The target is L-2-amino-thiazoline-4-carboxylic acid hydrolase from Bacillota. The site on it combines nonpolar side chains and exposed backbone, mostly in loops and helices, with a few charged residues.

Target sequence: MNRDEFIPKSEAKEQVRKMASMMASLYYHFCCSIIDTLGKEKGEELIKKAIDAYGCEKGTKHRLFFEANGLPISPVTYTLQSDLPQLGWDVMIPEERINPTHIIIKNCPLAEYWKEKNFTEVGQLYCRVDQAKYKAFHPDSNFKHLKNTLNNEPYCEMVCLDEK

The starting design is a helical minibinder of 81 residues: GESIEEILDEVEEELLKISPDDYNGIKVLGFKKVQQLAKEHGLSLEEAADKVLEVFSEVLPEKKELFDEVKEIVSEVAKQN

The two are predicted to dock like this:
Amino acid sequence: MNRDEFIPKSEAKEQVRKMASMMASLYYHFCCSIIDTLGKEKGEELIKKAIDAYGCEKGTKHRLFFEANGLPISPVTYTLQSDLPQLGWDVMIPEERINPTHIIIKNCPLAEYWKEKNFTEVGQLYCRVDQAKYKAFHPDSNFKHLKNTLNNEPYCEMVCLDEK
Amino acid sequence: GESIEEILDEVEEELLKISPDDYNGIKVLGFKKVQQLAKEHGLSLEEAADKVLEVFSEVLPEKKELFDEVKEIVSEVAKQN
């Protein structure tokens, strides 16, 4: 094999994080323009609606894939196929794991960008994508951010509970 | 139909075709084969998982955490039966 067929995994991770930062920057500028135009209350309402629709689309596609492949659909089976890029988000498993969806993320590249912009309150609205996608995957899903680094916590910790 | 041994040979064959970094592909392959064994041979999901994951551990011993994840999901699914 020659070097041109492969790149180092660390370089690939950096490229994924760069793309994530570009997404975070685009979100930031759309949010600023929306809020500047409509004001904070109406602007945030529109942003929430957009993120909820985005999450719904992701969760619906995820559910359809599971249905097509005969995979189990429940609030706790979503992560049989993770939709986070394997590179760029370092997913950690908590020591006392509640269920397979329970993860910790210390270095979310989106959150890093929004912290640098002092844009944590409106940036946090993006995190609604998780509840929306899990709800679209299965209606008994109750996705929780147990900790959120955009809320002055040391890392993100999340889990989807079955509220049946 | 296929014997248990034939299904497990397919697990090994398919696993060798998947990149060891394709975590989603590996997990889906494992779960699908667990379902196939359980359905076609009357095994519990846990029994089928033990057989499939033994093959996984022989082919990709360094991915134990990934196989533990599949086993956890199997356990959650089995509780709902």

All structures and binding effects here come from computation rather than measurement, and may be mistaken. Every mutation is in the binder, and each variant is compared with the current lead, which at first is the starting design.

The first variant carries N24->Q in helix 2, where the asparagine rests against target Q81 and S82 and hydrogen-bonds to the latter's backbone. The result is a large predicted loss, with no reliable bound pose. Glutamine offers the same amide, so its extra methylene probably overshoots a closely spaced contact.

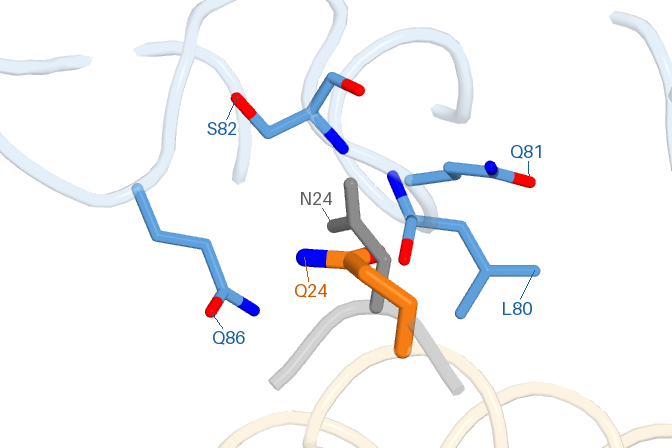
N24->Q is shown with the old side chain in gray, the new one in orange, and target L80, Q81, S82 and Q86 in blue. The close-ups each come from a single predicted structure, whose polar contacts are dashed; the description keeps to bonds found in a majority of the models.

Q35->N and E72->D together shorten a glutamine that hydrogen-bonds to the backbone of target G70 and a glutamate that forms a salt bridge with target R97. A large predicted loss follows, and the binder cannot be placed with confidence. Either group may fall short of its partner, but their effects cannot be separated.

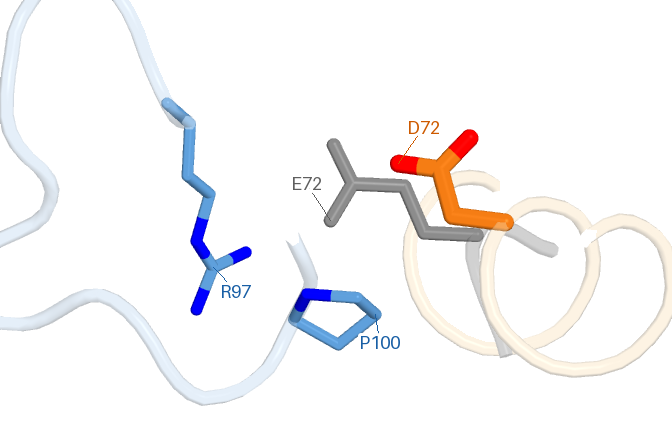
E72->D is shown beside target R97 and P100.

D21->K reverses the charge of a loop residue that pairs with target K9 and makes a backbone hydrogen bond to target Q86. This gives a predicted loss. The binding mode becomes uncertain, plausibly because the two lysines repel each other.

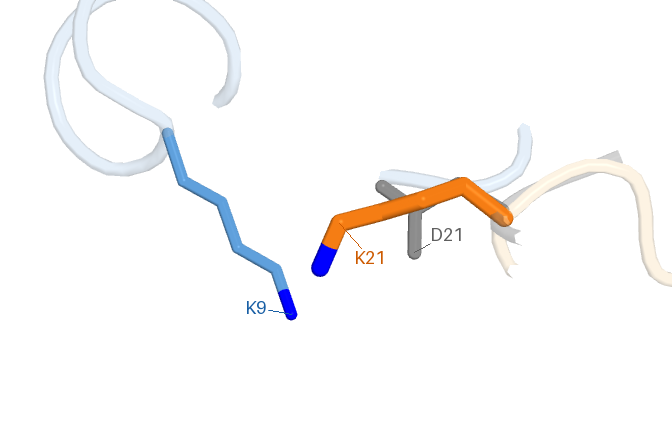
D21->K is shown next to target K9.

K27->A trims a helix 2 lysine that hydrogen-bonds to the backbone of target T79 and lies against target L80. The outcome is a predicted loss, without a dependable pose. Lysine supplies both a polar tip and a long nonpolar stem, and alanine likely replaces neither.

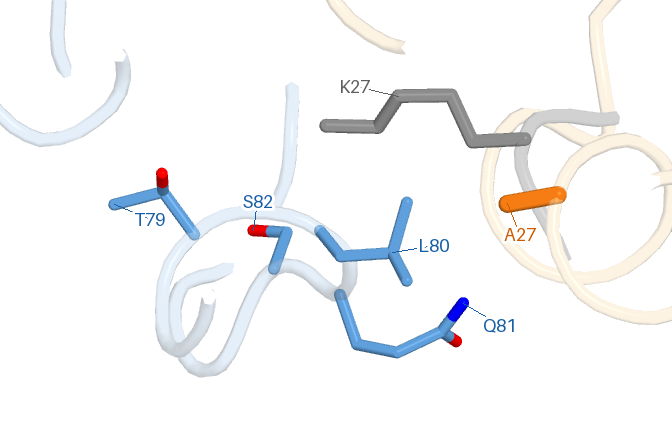
K27->A appears with target T79, L80, Q81 and S82.

In helix 4, I73->Q puts an amide where isoleucine contacts target L80 and P100. The predicted loss is large, and no convincing complex emerges. Burying a polar group against these nonpolar residues probably costs it hydrogen bonds to water with little in return.

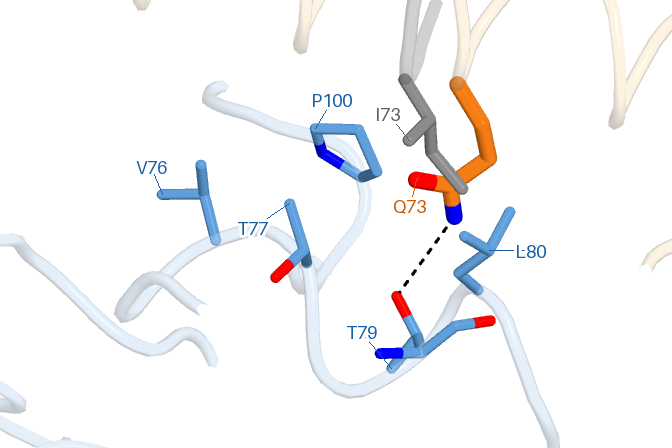
I73->Q is drawn with target residues including T77, L80 and P100.

E72->A removes the neighboring glutamate and its salt bridge to target R97. It brings a predicted gain, and this variant becomes the current lead. A72 now sits against target P100. An exposed salt bridge often contributes little because water competes for both charges, and alanine may also steady the helix.

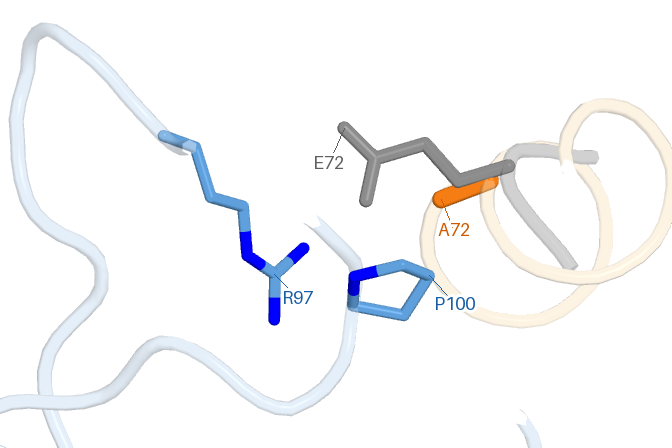
E72->A is shown near target R97 and P100.

With A72 in place, N24->S shortens the asparagine that touches target Q81 and bonds to the backbone of target S82. Predicted binding is about the same, so the lead stays. Serine makes both contacts, which suggests that this position accepts a smaller polar residue more readily than a longer one.

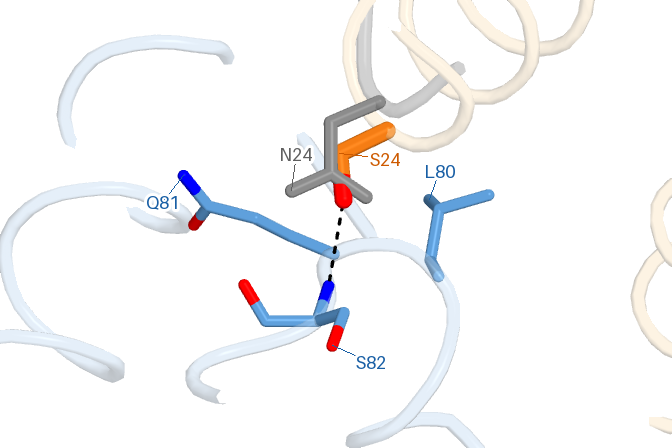
N24->S appears beside target L80, Q81 and S82.

V28->S replaces a helix 2 valine that leans on target L71. The prediction is essentially level, and valine is retained. Serine only grazes target L71 and Q81, and binder Q35 loses its bond to target G70. The contacts do not explain why this costs so little.

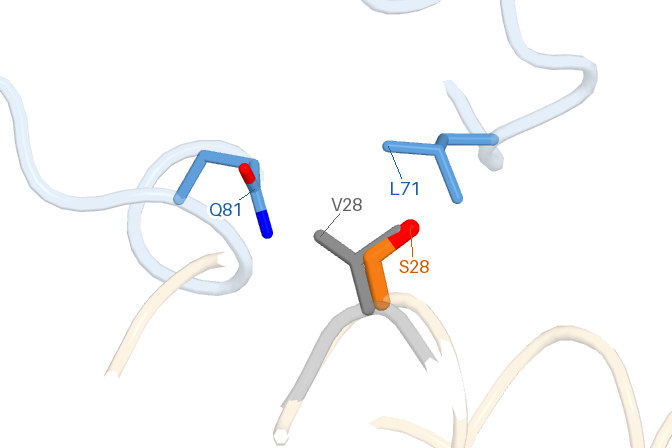
V28->S is drawn with target L71 and Q81.

The next variant combines Y23->F and V70->I. The tyrosine rests on target Q86 and makes a backbone hydrogen bond to it, while the valine just brushes target L80. Together they produce a predicted loss. F23 still touches target Q86 but lacks the bond, I70 has no lasting target contact, and binder A72 leaves target P100. Either mutation could have shifted how the binder sits.

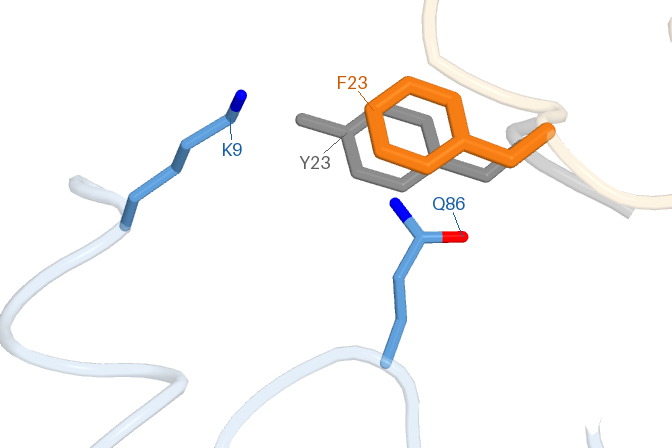
Y23->F is shown with target K9 and Q86.

Q35->F and Q80->K replace two glutamines. The first, in helix 2, bonds to the backbone of target G70, and the second, in helix 4, lightly touches target S74, V76 and D162. The pair causes a large predicted loss and leaves the bound arrangement unclear. A phenylalanine side chain cannot make the hydrogen bond, which may matter, although the new lysine could share the blame.

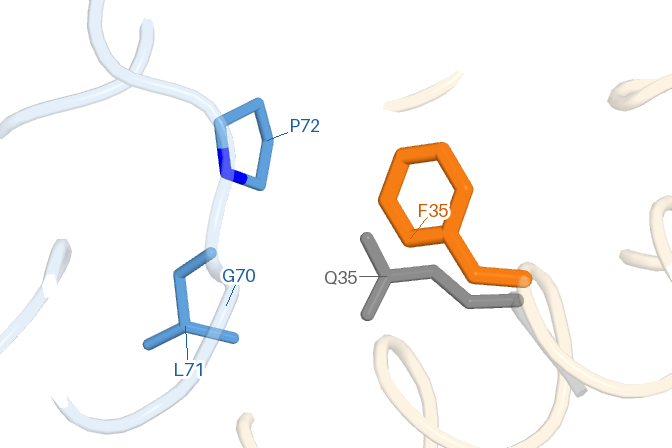
Q35->F appears with target G70, L71 and P72.

F31->Y adds a hydroxyl to the helix 2 ring that covers target P72 and L80. A predicted gain makes this the current lead, carrying Y31 and A72. Tyrosine touches the same two residues, so the contacts offer no clear cause. Its hydroxyl may suit a partly exposed position.

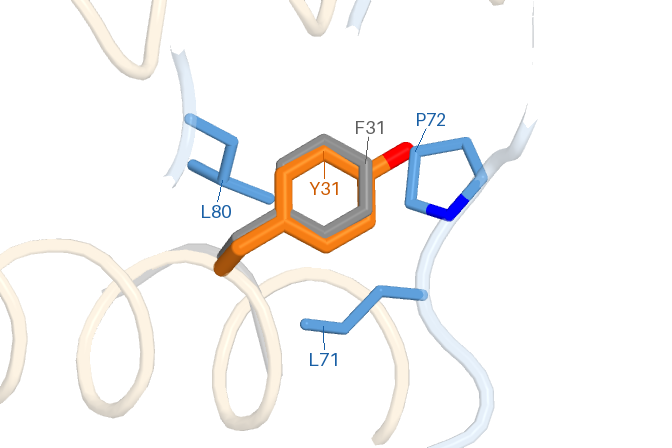
F31->Y is drawn beside target L71, P72 and L80.

E69->F and E76->Q remove two negative charges from helix 4, where E69 forms a salt bridge with target R97 and E76 lies against target V76 and P100. The outcome is a large predicted loss. F69 rests on target I93 and R97, and Q76 keeps the glutamate's contacts. With binder E72 already gone, target R97 may miss its remaining salt bridge, but neither mutation is tested alone.

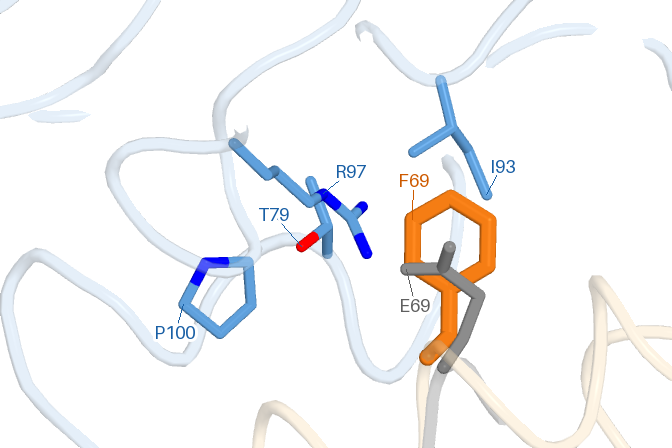
E69->F is shown with target T79, I93, R97 and P100.

Y23->D puts a small acid in place of the ring that lies on target Q86, at a position that also makes a backbone hydrogen bond to it. Predicted binding hardly moves, and the lead keeps tyrosine. Aspartate preserves both contacts and adds another hydrogen bond to target Q86, which perhaps makes up for the missing ring.

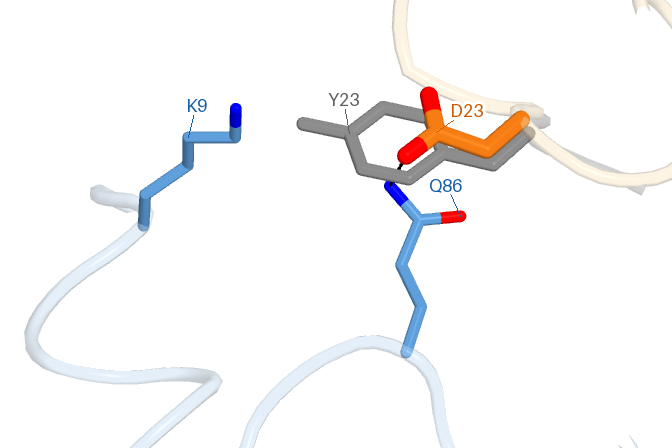
Y23->D appears near target K9 and Q86.

I73->Y enlarges the side chain that sits among target T77, L80 and P100. A large predicted loss results. Tyrosine reaches the same residues, but on helix 2, binder K32 loses its hydrogen bond and packing with target N69, and binder Q35 loses its bond to target G70. The bulky ring probably pushes the binder out of position.

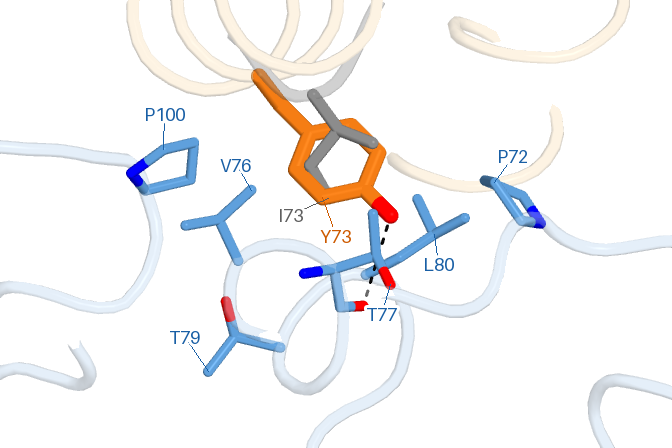
I73->Y is drawn with target residues including T77, L80 and P100.

D21->H exchanges the loop aspartate, with its salt bridge to target K9 and backbone bond to target Q86, for a mostly neutral residue. There is no appreciable predicted change, so aspartate stays. Histidine keeps only the backbone bond. Set beside D21->K, this suggests that losing the attraction is tolerable while introducing repulsion is costly.

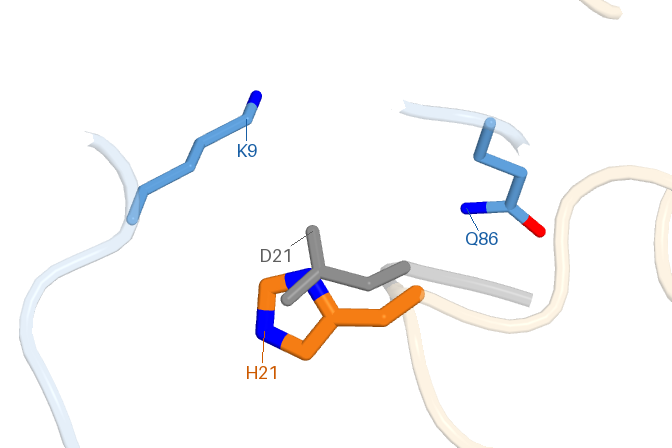
D21->H is shown beside target K9 and Q86.

V11->A and Y31->M alter a helix 1 valine with no persistent target contact and the tyrosine over target P72 and L80. They yield a predicted gain, and both join A72 in the current lead. M31 keeps those contacts and also reaches target L71, while A11 stays out of the interface. Flexible methionine may fit this nonpolar patch more closely than a ring, though an indirect contribution from A11 cannot be excluded.

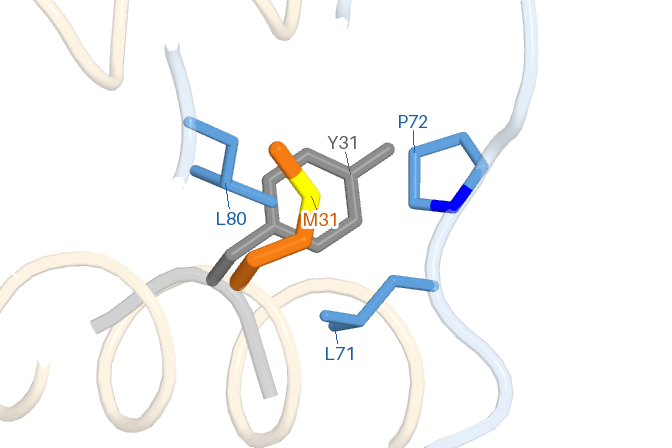
Y31->M appears with target L71, P72 and L80.

Q35->K places a positive charge where glutamine bonds to the backbone of target G70. The predicted loss is large. Lysine still bonds to that backbone, so the contacts do not account for the result. Its greater length, or the cost of drawing a charged group out of water, may be responsible.

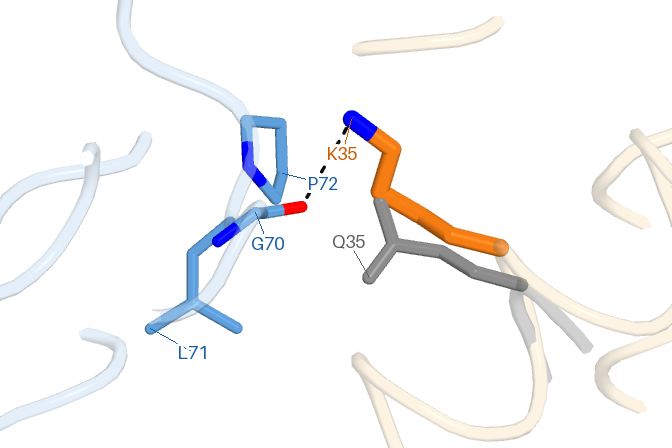
Q35->K is drawn next to target G70, L71 and P72.

The best design overall differs from the start by V11->A, F31->M and E72->A. It shows a large predicted gain over the starting design, and its interface is modelled with confidence.

Final sequence: GESIEEILDEAEEELLKISPDDYNGIKVLGMKKVQQLAKEHGLSLEEAADKVLEVFSEVLPEKKELFDEVKAIVSEVAKQN

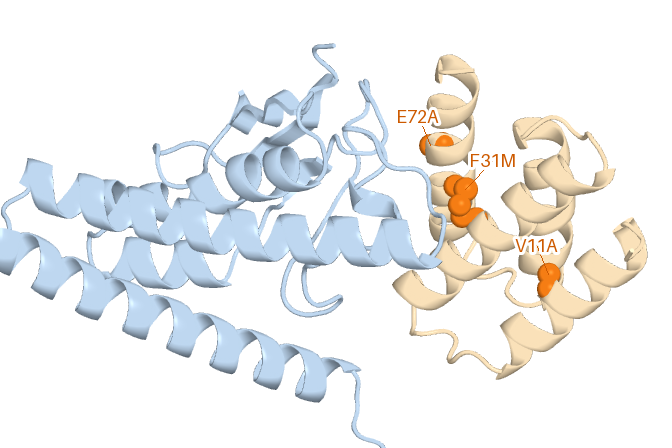
The whole final complex shows the target in pale blue and the binder in pale orange, with the side chains of A11, M31 and A72 as orange spheres.

The predictions favor a binder whose helices 2 and 4 cover the nonpolar surface formed by target L71, P72, L80 and P100. Binder position 73 suits a compact nonpolar side chain such as isoleucine, with glutamine and tyrosine both costly. At position 31, tyrosine outranks phenylalanine, and methionine does better again when accompanied by A11. Position 72 does better with alanine than with glutamate, while E69 continues to pair with target R97.

Around that patch, the predictions favor polar side chains of the right length to reach the target's backbone: asparagine or serine at binder position 24, lysine at 27 and glutamine at 35. There is more freedom at positions 21, 23 and 28, which accept histidine, aspartate and serine respectively. The changes to avoid are a positive charge at 21 facing target K9, a longer side chain at 24, trimming K27, replacing Q35, adding bulk or polarity at 73, and removing the acids at 69 and 76 together.